A valine on one strand of this target offers a binder two things to hold: a backbone that can form hydrogen bonds, and a hydrophobic side chain next to a helix. The target is a DUF5130 family protein from Nocardioides, and the binder is a nanobody.

Target sequence: MRGGELGAAERFAIEDAIRTAEQVSRYEFSVFIGRAEGDPHAFATRLHGSLVAPERSVLILVDPTARALEIVTGAIVRSHLTDPEVELTALQMQTSFTEGDLVGGLRRGIQMLADHARGPDILHSEHRG

Starting nanobody: EVQLVESGGGLVQAGGSLRLSCAASGFTSSDAGDYWYRQAPGKQRVVVASIFSNGDTDYSNSVKGRFTISRDNAKNTVYLQMNSLKPEDTAVYYCARISGYYGLYDIHWGQGTQVTVSS

Modelled complex:
Amino acid sequence: MRGGELGAAERFAIEDAIRTAEQVSRYEFSVFIGRAEGDPHAFATRLHGSLVAPERSVLILVDPTARALEIVTGAIVRSHLTDPEVELTALQMQTSFTEGDLVGGLRRGIQMLADHARGPDILHSEHRG
Amino acid sequence: EVQLVESGGGLVQAGGSLRLSCAASGFTSSDAGDYWYRQAPGKQRVVVASIFSNGDTDYSNSVKGRFTISRDNAKNTVYLQMNSLKPEDTAVYYCARISGYYGLYDIHWGQGTQVTVSS
């Protein structure tokens, strides 16, 4: 269940959530599950920086052994996804992880981040904005 | 069906050199980062060298300047060149690979190879 112990169905569920999130938000999503070495935030930041397009990427790191969750966002992503929205999502994901639902927590967290990054569909409502 | 196999460990005198190899097979992703960890007797496993998919490297302070991590993509093999070895480098050395497919990354471990540095 944790880290490199994910089964095929669990991998597919997470990969599907990532693909959907990228289609919805048009930002890139990456998930790392496994042991972070050293400070989890520093490790996640280095891994995020090594991605192909880090400025347009969200990295979610889950270290089940250290009970750590880190969400790192690129500069372009932060124009549409605020720190409070990330923090709220992280809290909800942590609740799911505490209940033993790693896959469900990741799927819902990815969906929430993508929905926040896309923003409300205001332009389609013909508002006076 | 993914596999990491370390080799090259052994007994060496202080001041000597060893080259560890980590042969990877079964990986289909290009988003790999490769690591060398070590676990000394009675200590926690810690990373000593990293090479990320973009080619950047990082080293712990205890090995910086003495160890070099490298990757040969043609042989799908990661190396750790260990020079100026000290007794405190005695440990089981593990290679690990972080790889991703469709944005999902996980970590895979080798079985470990013993390095013993005698004074």

All structures and outcomes described here are computed predictions, and none has been measured. Residues are numbered sequentially along each chain, without an antibody numbering scheme.

In the starting model, the nanobody's CDR3 loop pairs with the target's strand at V31 and I33. CDR2 sits by the helix carrying target R46, and the framework rests against target E37. Each variant makes one substitution in the template, the best design so far.

## L104→P

In CDR3, L104 nestles among target R11, I14, E15, V31 and I33. Proline here is predicted to diminish binding sharply, so the template stays as it is.

The variant has no reliable bound pose. Proline probably cannot fill the space between helix and strand, and its ring may distort the backbone that pairs with the target.

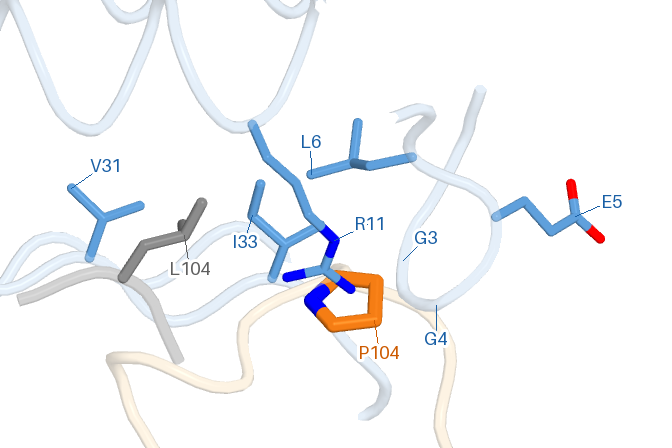
L104→P laid onto the template's pose, with the old side chain in gray, the new one in orange, and target residues including R11, V31 and I33 in blue. Throughout, dashed lines are the polar contacts of just the one model drawn; the description keeps to bonds found in a majority of the models.

## G103→E

The neighboring G103 makes a backbone hydrogen bond with target V31. Swapping it for glutamate is predicted to diminish binding, and glycine stays.

No dependable pose emerges to explain why. A side chain may be awkward at this point in the loop, and a negative one could also be repelled by nearby target E22 and E28.

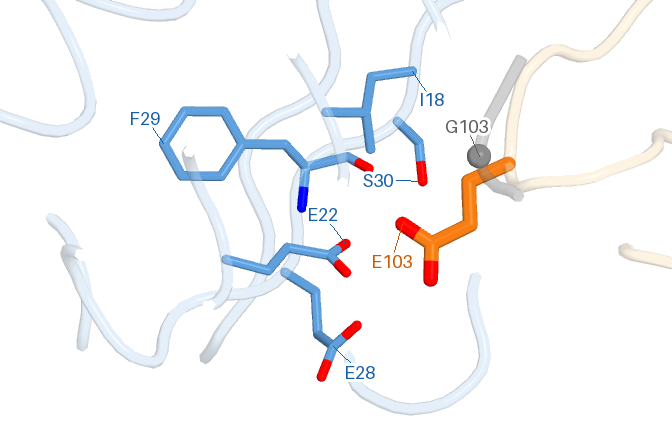
G103→E with target I18, E22, E28, F29 and S30.

## L104→H

Histidine replaces the leucine that spans target I14 on the helix and V31 and I33 on the strand. Predicted binding is greatly diminished, and the substitution is dropped.

The model cannot place this variant with confidence. A flat, polar ring is probably a poor match for the hydrophobic surface that leucine covers.

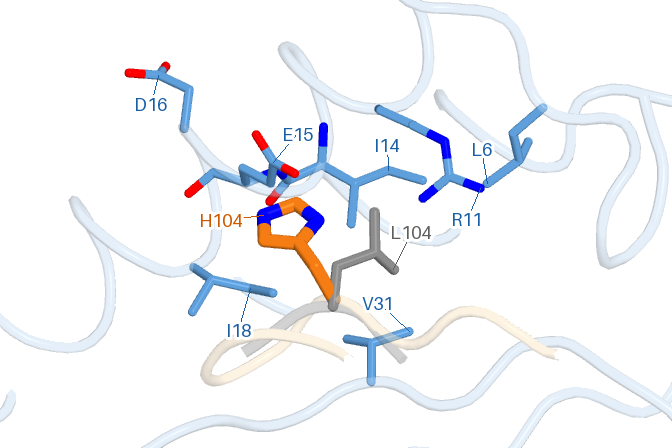
L104→H laid onto the template's pose, near target residues including I14, E15, I18 and V31.

## Y105→S

The binder's Y105 lies across target S30, V31, F32 and L51, while its backbone bonds to those of V31 and I33. Serine is predicted to diminish binding severely, so the template keeps tyrosine.

There is no trustworthy pose to inspect. Serine could in principle make the same backbone bonds, which suggests that strand pairing needs the support of the large aromatic side chain.

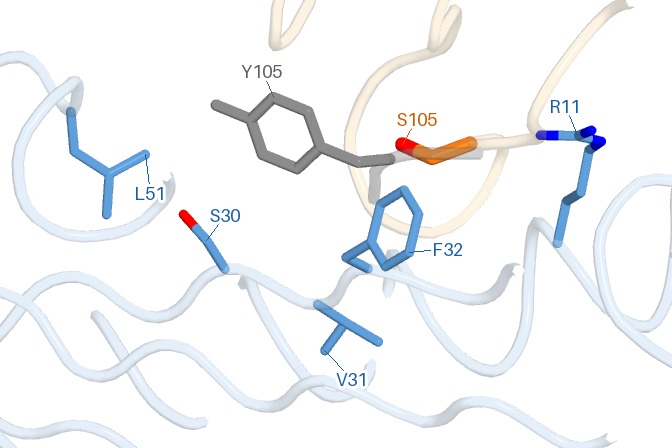
Y105→S laid onto the template's pose, with target R11, S30, V31, F32 and L51.

## A32→L

Over in CDR1, A32 has no consistent contact with the target. Leucine is predicted to boost binding strongly, and this variant becomes the template.

L32 reaches target L47, S50 and L51, and its backbone forms a hydrogen bond to that serine. In the framework, Y37 also gains a hydrogen bond to target E37. The likely benefit is that leucine covers a hydrophobic patch that alanine is too short to reach.

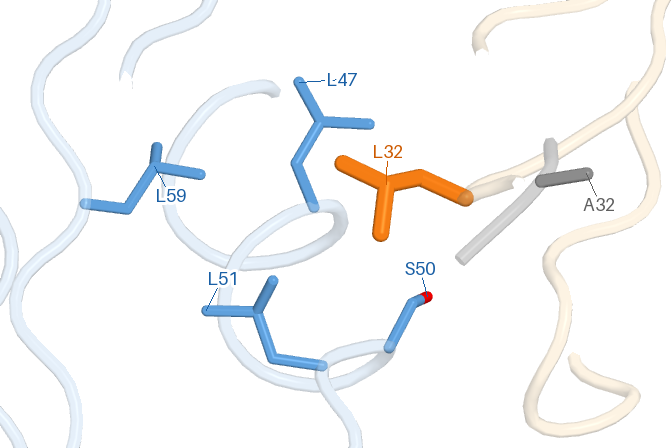
A32→L with the old binder laid onto the new pose, beside target L47, S50, L51 and L59.

## D106→G

In CDR3, D106 forms a salt bridge with target R11. With glycine in its place, predicted binding is about the same, and the template retains aspartate.

G106 only grazes target F32 and I33. Binder I107 now leans on target F32, while binder L32 loses its backbone bond to target S50. The salt bridge may be worth little, as is common for charges near water, or the new packing may offset its loss.

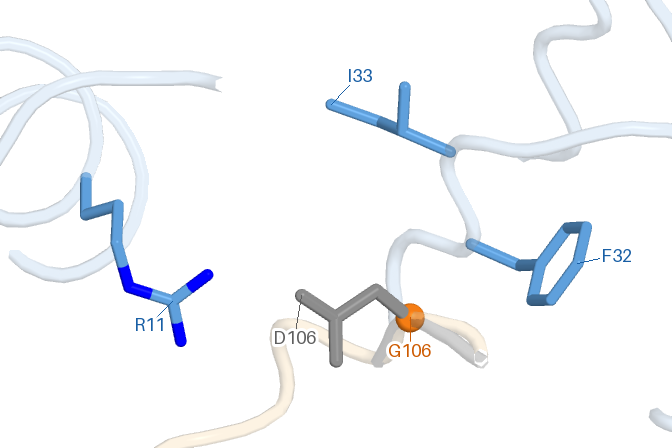
D106→G with target R11, F32 and I33.

## I98→L

In the current template, I98 of CDR3 touches a hydrophobic cluster of target F32, F43 and L47. Its isomer leucine is predicted to diminish binding and is not carried forward.

L98 still meets F32 and L47 but misses F43, which binder F52 picks up. Binder L32 loses its bond to target S50, and Y105 slips off target L51. Since the two side chains are the same size, the position of the branch probably decides the fit.

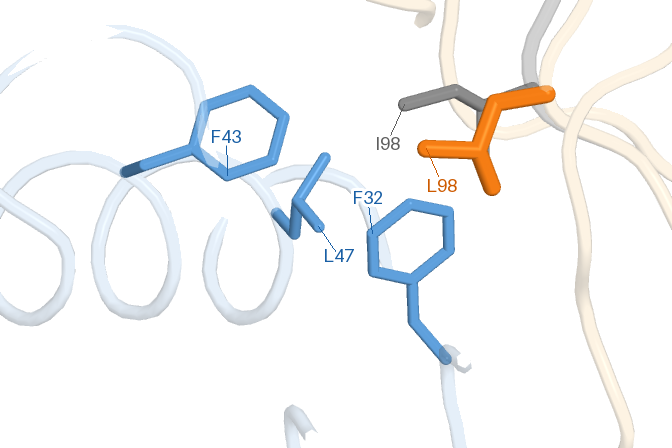
I98→L with target F32, F43 and L47.

## L104→K

Lysine takes over from the leucine lodged among target R11, I14, E15, V31 and I33. The change is predicted to diminish binding by a wide margin, leaving the template unchanged.

No convincing pose is found. Although target E15 offers an opposite charge, burying lysine probably costs too much. Together with proline and histidine, this points to a pocket that needs leucine's shape and nonpolar character.

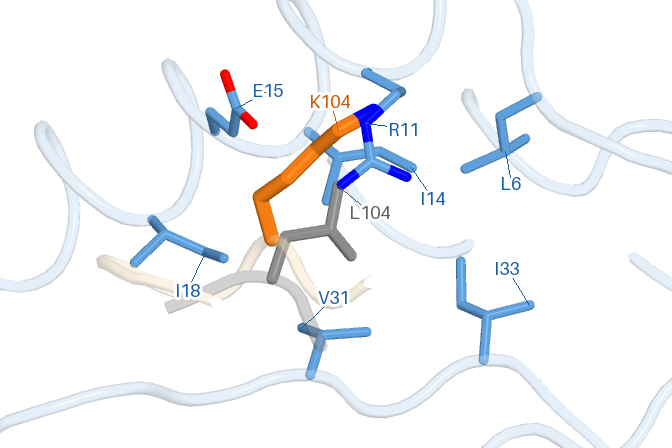
L104→K laid onto the template's pose, among target residues including R11, I14, E15, V31 and I33.

## G103→F

This variant puts phenylalanine at G103, whose contact is its backbone bond to target V31. The model predicts diminished binding, so glycine remains.

F103 keeps that bond and adds contacts with target I18 and S30, and binder I107 meets target F32. However, binder Y37 loses its hydrogen bond to target E37, and Y105 leaves target L51. As glutamate also fares worse, glycine's small size or backbone freedom may help seat the loop.

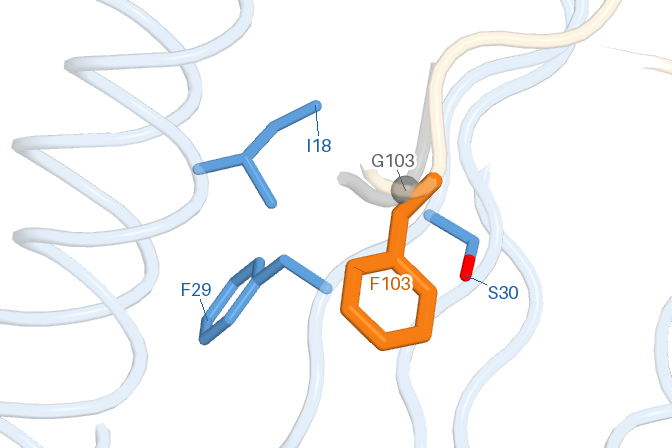
G103→F with target I18, F29 and S30.

## S53→T

In CDR2, S53 forms a hydrogen bond to the backbone of target S50. Threonine leaves predicted binding essentially unchanged, and the template keeps serine.

T53 makes the same bond. The hydroxyl group seems to be what matters, with the extra methyl simply tolerated.

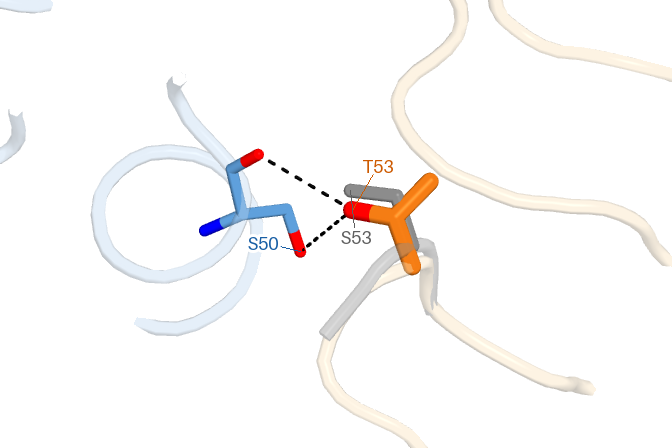
S53→T beside target S50.

## S53→L

The same serine, bonded to the backbone of target S50, now becomes leucine. This is predicted to diminish binding, and the variant is set aside.

L53 merely brushes target S50. Binder Q44 gains a hydrogen bond to target R35, but Y37's bond to target E37 and Y105's contact with target L51 disappear. The comparison with threonine suggests that losing the hydroxyl is costly, though added bulk may contribute.

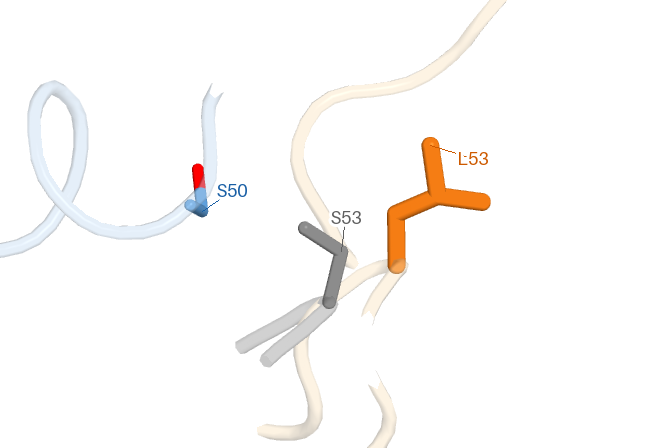
S53→L beside target S50.

## F52→M

The template's F52, also in CDR2, rests against target R46 and L47. Methionine is predicted to boost binding substantially, and it joins L32 in the new template.

M52 lies against target R46 and S50, and the contacts around it rearrange. The binder's own S50 and the backbone of its D56 gain hydrogen bonds to target R46, while binder N54 settles against target S50. Binder D58 gives up its salt bridge to R46, and L32 its backbone bond to target S50. A slimmer, more flexible side chain may let CDR2 fit the helix more closely.

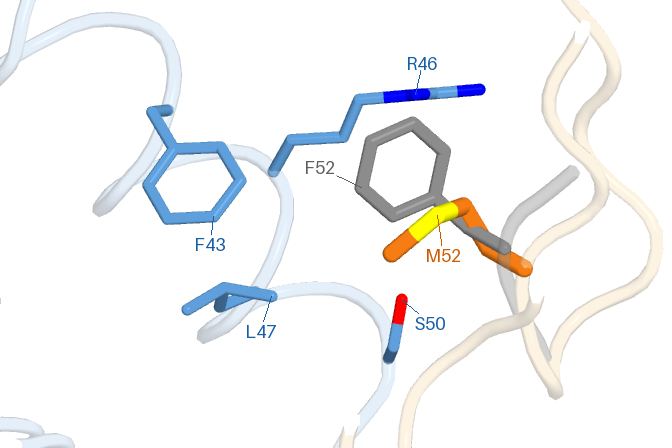
F52→M with target F43, R46, L47 and S50.

## M52→E

Glutamate replaces the methionine lying along target R46 and S50. Predicted binding diminishes steeply, so methionine stays.

E52 forms a hydrogen bond to target S50 but no salt bridge with R46. Binder N54 loses both its contact with target S50 and a bond to the backbone of target G49, and Y37 loses its bond to target E37. Even beside an arginine, this position appears to need nonpolar packing.

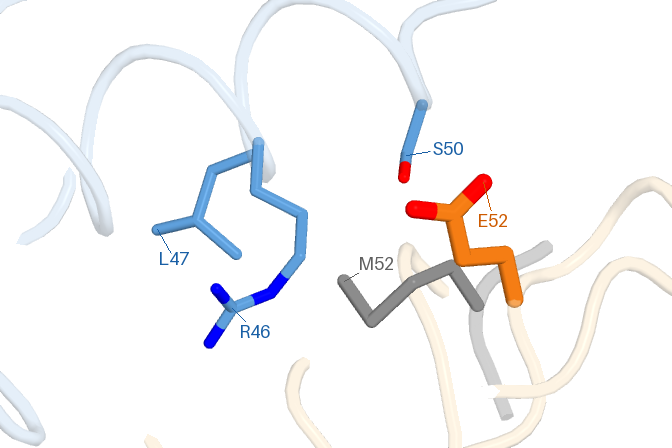
M52→E with target R46, L47 and S50.

## Y102→G

In CDR3, Y102 leans on target E15. Cutting it back to glycine makes little difference to predicted binding, and tyrosine is retained.

G102 has only glancing contact with target E15 and I18. The ring probably sits at the rim of the interface, where it contributes much less than that of Y105.

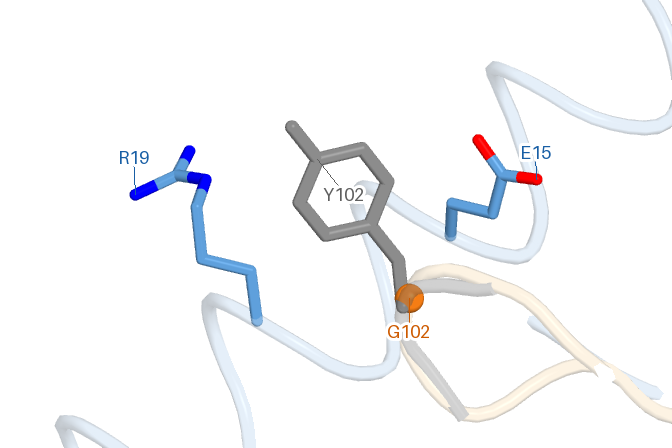
Y102→G with target E15 and R19.

## L32→Y

Tyrosine replaces the CDR1 leucine that covers target L47, S50 and L51. It is predicted to diminish binding heavily, and the template keeps leucine.

Y32 finds no stable contact, and the nanobody shifts. Binder R45 gains packing and a salt bridge with target E37, and I107 pairs with the backbone of target I33. Meanwhile, target E37 loses its hydrogen bond from Y37 and its contact with V47, and binder S50 no longer bonds to target R46. If alanine is too short for this patch, tyrosine is probably too bulky or too polar.

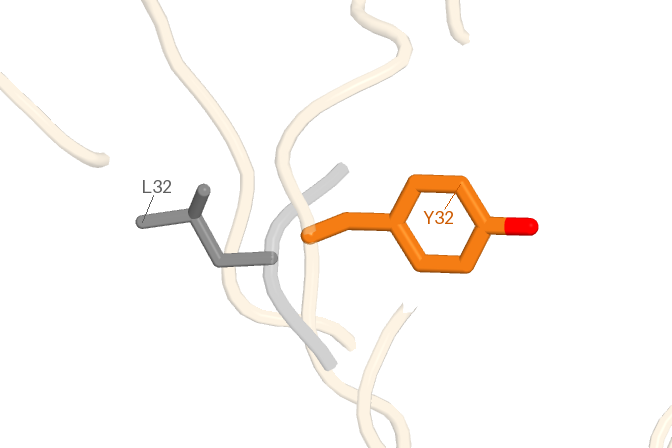
L32→Y with the old binder laid onto the new pose and no target residue close enough to be drawn.

## The resulting design

The best design overall is A32→L + F52→M. It has a confidently modelled interface and is predicted to bind far better than the starting nanobody.

Final sequence: EVQLVESGGGLVQAGGSLRLSCAASGFTSSDLGDYWYRQAPGKQRVVVASIMSNGDTDYSNSVKGRFTISRDNAKNTVYLQMNSLKPEDTAVYYCARISGYYGLYDIHWGQGTQVTVSS

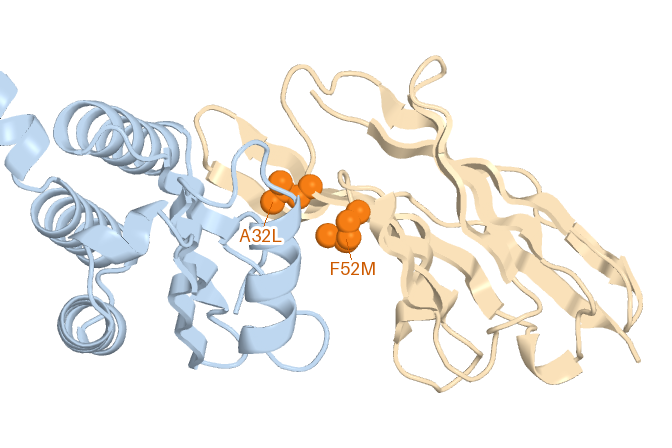
The whole final complex, with the target in pale blue, the binder in pale orange, and the side chains of A32→L + F52→M as orange spheres.

## What this target wants

The predictions favor a CDR3 that pairs its backbone with target V31 and I33 and surrounds those bonds with well-fitted side chains. That means glycine at binder position 103, leucine at 104 between helix and strand, and tyrosine at 105 across target F32 and L51. At 98, isoleucine suits the cluster of target F32, F43 and L47 better than leucine does.

Along the target's stretch from R46 to L51, they favor a medium-sized aliphatic side chain at binder position 32, a flexible nonpolar one at 52, and a small hydroxyl-bearing one at 53. Binder S50 and D56 supply polar partners for target R46. Positions 102 and 106 appear forgiving, since each can lose its side chain with little predicted effect.

The models argue against proline, histidine or lysine at 104, a large side chain at 103, and a small one at 105. They also disfavor tyrosine at 32, leucine at 53 and a negative charge at 52. At both 52 and 104, an opposite charge nearby on the target does not make a charged residue a good substitute for nonpolar packing.